Changing a nanobody against a transglycosylase SLT domain-containing protein

The target is a transglycosylase SLT domain-containing protein from Acetobacteraceae. Its binding site is mostly helical, with aromatic and aliphatic side chains alongside several arginines.

Target sequence: MIPRLALAALGAFPLFAASTTASAASIEENGRQIAACLEASAKISGVPRGVLLVLLYVEAGRPGMVSPNGNGTADLGPMQVNTTWVDRIARRWHSTPAQTYAALRDSSCANIEAGAWILGQAMHEAHGDLWQAVAFYHSHTPRHGNAYLRRFYDIALTMMARNRRGDRS

The binder is a nanobody of 119 residues that starts as: QVQLQESGGGLVQAGGSLRLSCAASERTLSSSNVGWYRQAPGKEREFVATIFSGGVIFYADSVKGRFTISRDNAKNTVYLQMNSLKPEDTAVYYCAAFWVDPYDLYDYWGQGTQVTVSS

Residues are numbered sequentially along each chain, not by an antibody scheme. All structures and effects here come from computation, and none from experiment.

At the start, the binder's CDR1, CDR2 and framework gather around target W131, R150 and Y153, while CDR3 also reaches target R49, M160 and R164. Each mutant is made from the running best, initially the starting design, and compared with it.

The S32E mutant is predicted to be a far worse binder than the running best. Binder S32, in CDR1, only grazes target W131, and with glutamate the binder cannot be placed reliably. A longer, charged side chain may be hard to accommodate beside the tryptophan ring.

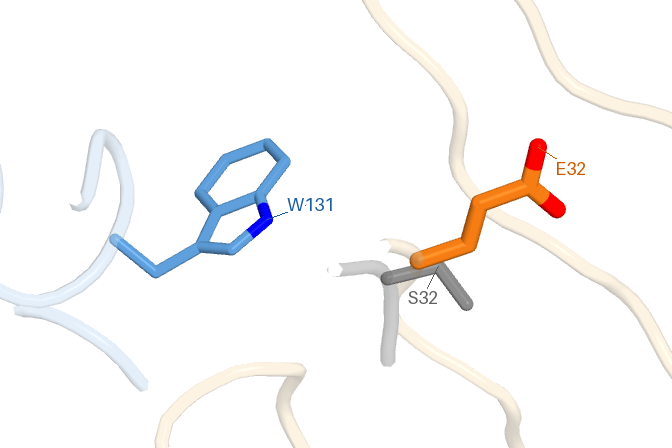
S32E beside target W131, with the old side chain in gray, the new one in orange and target residues in blue. In every panel, a dashed line is a polar contact in that particular model; the description keeps to bonds found in a majority of the models.

With F52I, the binder is expected to bind far less tightly. In CDR2, F52 lies against target W131, L149 and Y153, whereas the mutant has no dependable modelled position. Isoleucine is also hydrophobic, which suggests that the size or flat shape of the ring matters here.

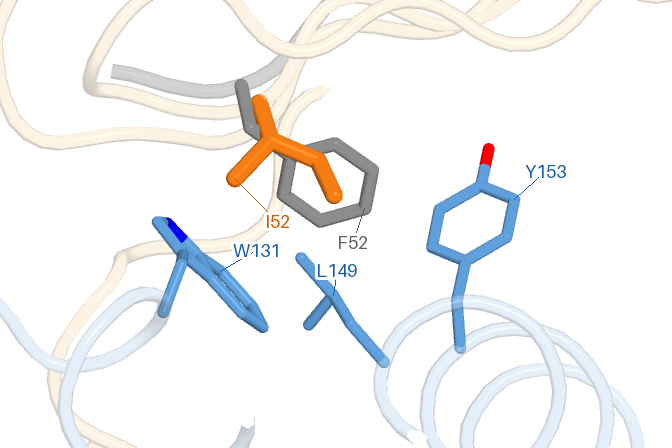
F52I laid onto the earlier design's pose, with target W131, L149 and Y153.

The D104P mutant looks, in the model, like a far worse binder than the running best. D104 in CDR3 forms a salt bridge with target R49 and a hydrogen bond to the backbone of target G50. Proline's side chain can do neither and may distort the loop, though how this mutant sits is uncertain.

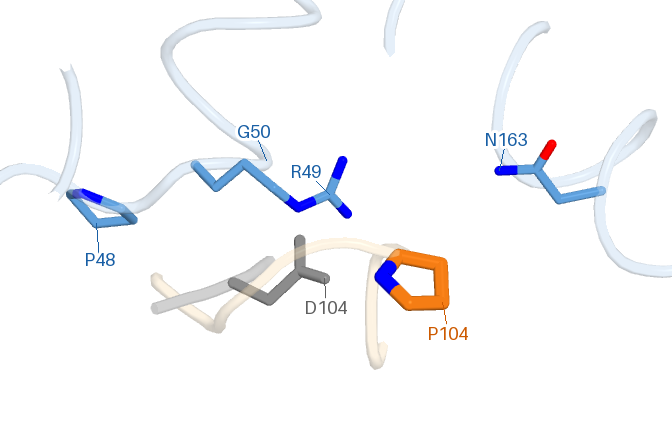
D104P laid onto the earlier design's pose, with target P48, R49, G50 and N163.

Predicted binding after F52V is far worse than that of the running best, and no trustworthy complex emerges. Valine is smaller still than isoleucine and likewise branches close to the backbone. Probably neither can span target W131, L149 and Y153 as the binder's phenylalanine does.

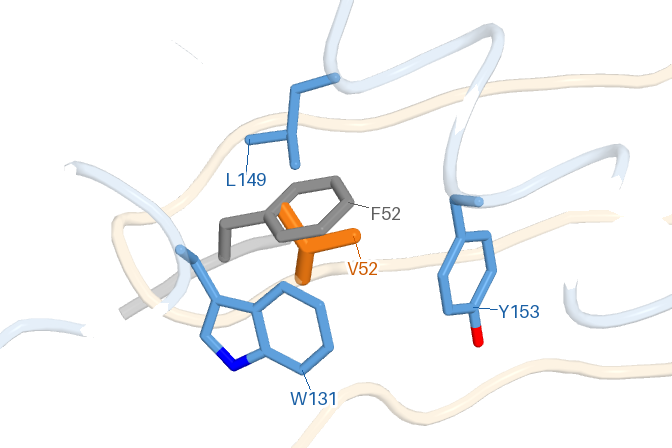
F52V with target W131, L149 and Y153.

Y103G renders the binder far less sticky toward the target in the computation. Y103 in CDR3 hydrogen bonds to target R49, backbone to backbone. Glycine could in principle keep that bond, yet the mutant's placement is unreliable. Its extra flexibility may loosen the loop that presents the bond.

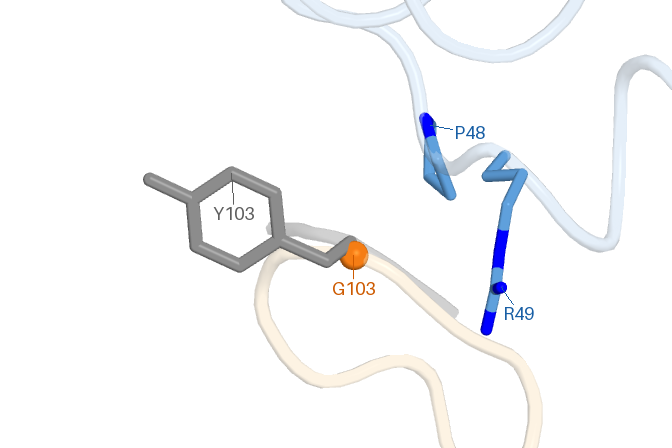
Y103G with target P48 and R49.

The S32L mutant is computed to be a worse binder than the running best. Leucine puts a hydrophobic side chain where the binder's serine brushes target W131, and the resulting arrangement is unclear. Since glutamate also loses ground, limited room is a likelier explanation than charge alone.

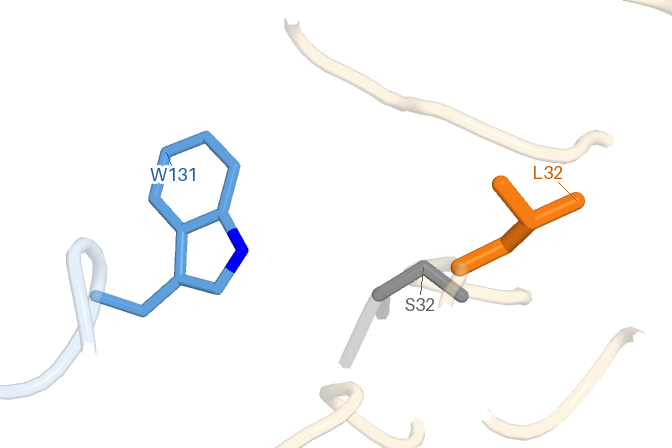
S32L beside target W131.

With S53R, the binder is expected to bind much less tightly. S53 in CDR2 hydrogen bonds to target D129. Arginine might seem a natural partner for aspartate, but the model finds no convincing fit. The side chain is perhaps too long for a gap that a small hydroxyl already bridges.

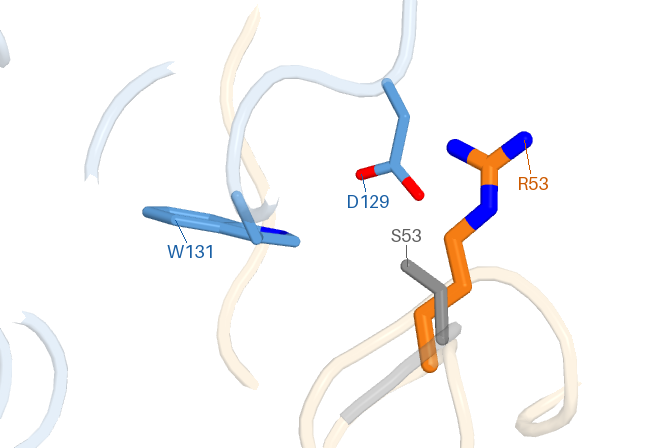
S53R with target D129 and W131.

The modelled F98L mutant looks like a better binder than the running best, and takes its place. F98 in CDR3 rests against target W131, Y153, A156, L157 and M160. Leucine gives up M160, keeps the others and adds target F152, so it may fit this hydrophobic surface more comfortably than a rigid ring.

The surroundings adjust too. Binder Y37 moves its hydrogen bond from target Y153 to D154, and binder F52 trades target W131 for R150. Binder A96 meets target L157, while binder F47 leaves target Y153. Some of the gain could lie in these shifts.

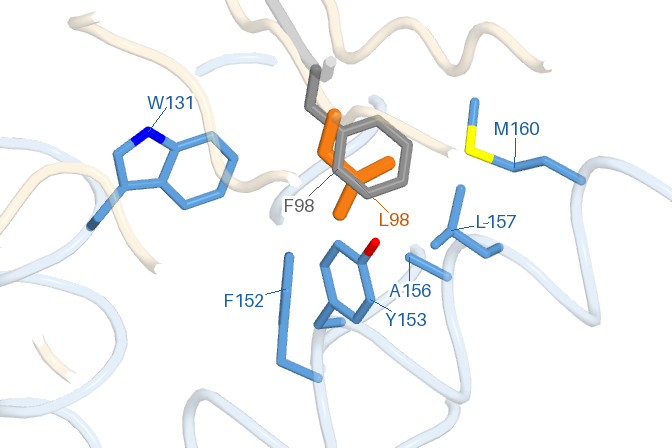
F98L with target W131, F152, Y153, A156, L157 and M160.

Computed binding after D104L is far worse than that of the running best, which now carries F98L. The mutant cannot be positioned with confidence. Leucine is close to aspartate in shape but offers no charge for target R49 and no acceptor for the target G50 backbone. Together with D104P, this points to the carboxylate as the important feature.

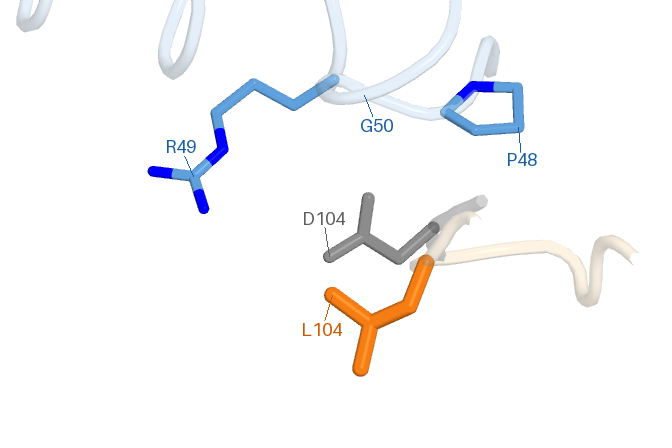
D104L with target P48, R49 and G50.

V34N is predicted to make the binder less sticky toward the target. Valine and asparagine at this CDR1 position both just skim target Y153, but binder F52 loses target R150 and binder L98 loses target F152. The effect seems indirect, perhaps because a polar side chain disturbs the packing that supports the binder's loops.

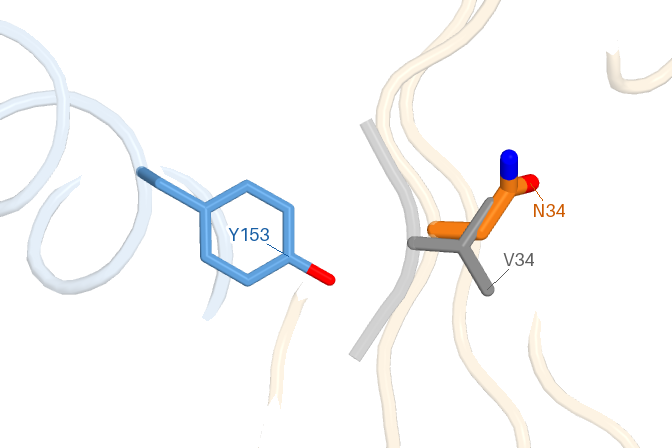
V34N beside target Y153.

The V56I mutant is predicted to be about as good a binder as the running best, and the change is not kept. Either side chain at this CDR2 position leans on target N146, and the extra carbon finds no new partner.

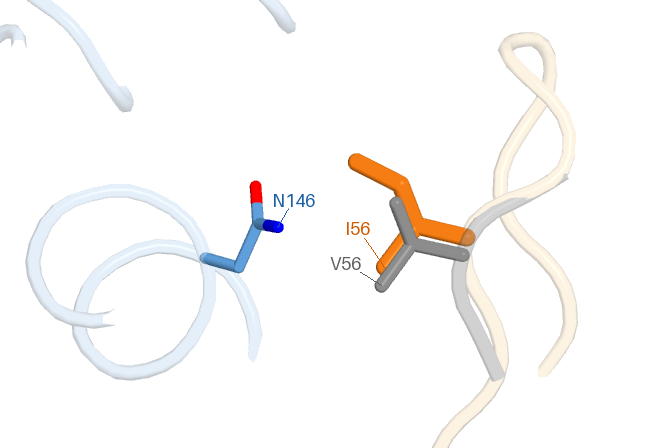
V56I beside target N146.

With G54N, the binder is expected to bind far more tightly, making G54N/F98L the running best. G54 in CDR2 has no consistent contact with the target, and asparagine only lightly meets target D129, W131 and Q132. Elsewhere, binder S53 gains a hydrogen bond to target W131, binder F52 returns from target R150 to W131, and binder F47 regains target Y153. Binder V56 loses target N146, and binder L98 loses target F152.

Asparagine's own contacts seem too faint to explain so large a gain. Replacing a flexible glycine may instead steady CDR2 in a useful shape.

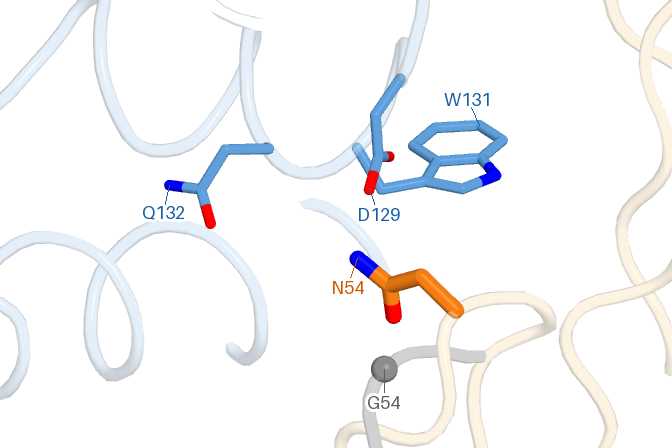
G54N with target D129, W131 and Q132.

The Y103K mutant looks, by prediction, like a better binder than the running best, which becomes G54N/F98L/Y103K. Lysine keeps tyrosine's backbone hydrogen bond with target R49, so the local contacts do not explain the gain. Farther away, the backbone of binder S31 gains a hydrogen bond to target W131, binder N54 gains one to target N146, and binder F52 meets target R150. In exchange, binder F52 and S53 let go of target W131, and binder F47 of target Y153. The change in CDR3 may subtly alter how the whole binder sits.

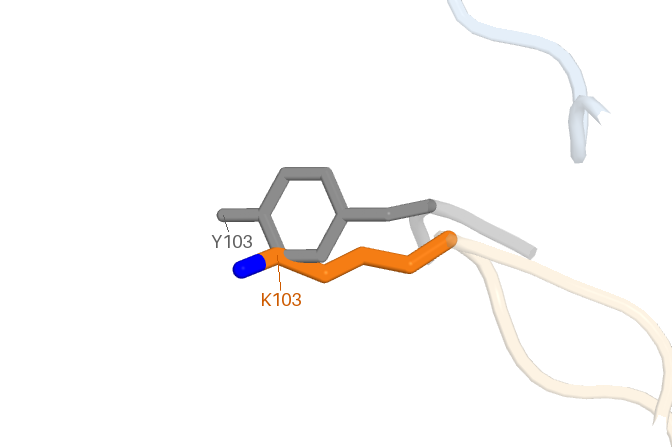
Y103K, with no target residue near enough to be drawn.

Predicted binding after K103N is worse than that of the running best, so lysine stays. The backbone bond with target R49 survives again, but the distant contacts revert to those seen with tyrosine, at the cost of the hydrogen bonds from binder S31 and N54. The side chain here plausibly acts through the shape of the loop, which would also fit the glycine result.

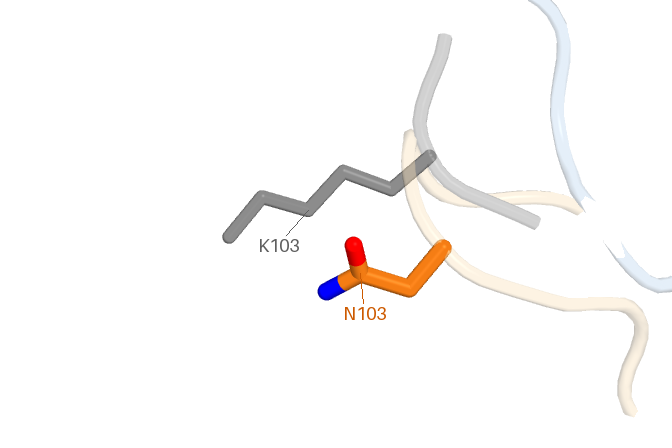
K103N, with no target residue within drawing range.

V56I, now made on G54N/F98L/Y103K, renders the binder less sticky in the model and is dropped. Isoleucine sits against target N146 just as valine does, but binder N54 loses its hydrogen bond to that residue, and the other contacts shift as they do with K103N. The extra bulk may interfere with an arrangement that was absent when this change was neutral. A change's effect can depend on what has already been changed around it.

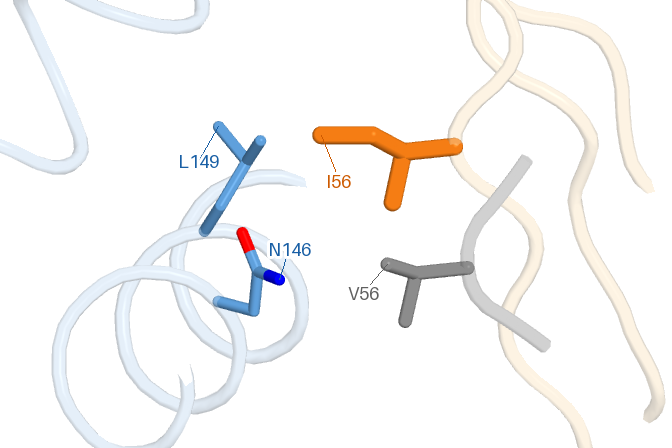
V56I with target N146 and L149.

The best design overall is G54N/F98L/Y103K, which is predicted to bind far better than the start and has a confidently modelled interface. Its sequence is: QVQLQESGGGLVQAGGSLRLSCAASERTLSSSNVGWYRQAPGKEREFVATIFSNGVIFYADSVKGRFTISRDNAKNTVYLQMNSLKPEDTAVYYCAALWVDPKDLYDYWGQGTQVTVSS

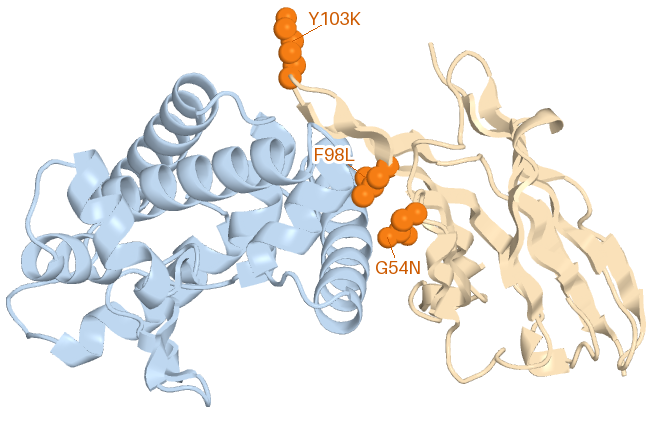
The whole final complex, with the target in pale blue, the binder in pale orange and the side chains of G54N/F98L/Y103K as orange spheres.

The predictions favor a binder that covers the hydrophobic surface formed by target W131, F152, Y153, L157 and M160. Binder L98, V100 and L105 supply much of that cover, with leucine preferred to phenylalanine at 98. Binder position 52 favors its aromatic ring, set against target L149, R150 and Y153, with support from binder Y37, F47 and F58.

Around this core, the favored design makes polar contacts. Binder D104 holds target R49 and G50, binder D107 pairs with target R164 (though no mutant tests this), and binder Y37 hydrogen bonds to target D154. Asparagine is preferred to glycine at binder position 54, and lysine does best of the residues tried at 103, where the backbone makes the contact.

In the binder, the predictions advise against larger side chains at 32, arginine at 53, asparagine at 34, isoleucine or valine at 52, glycine or asparagine at 103, and loss of the carboxylate at 104. Once N54 and K103 are in place, they also favor keeping valine over isoleucine at 56.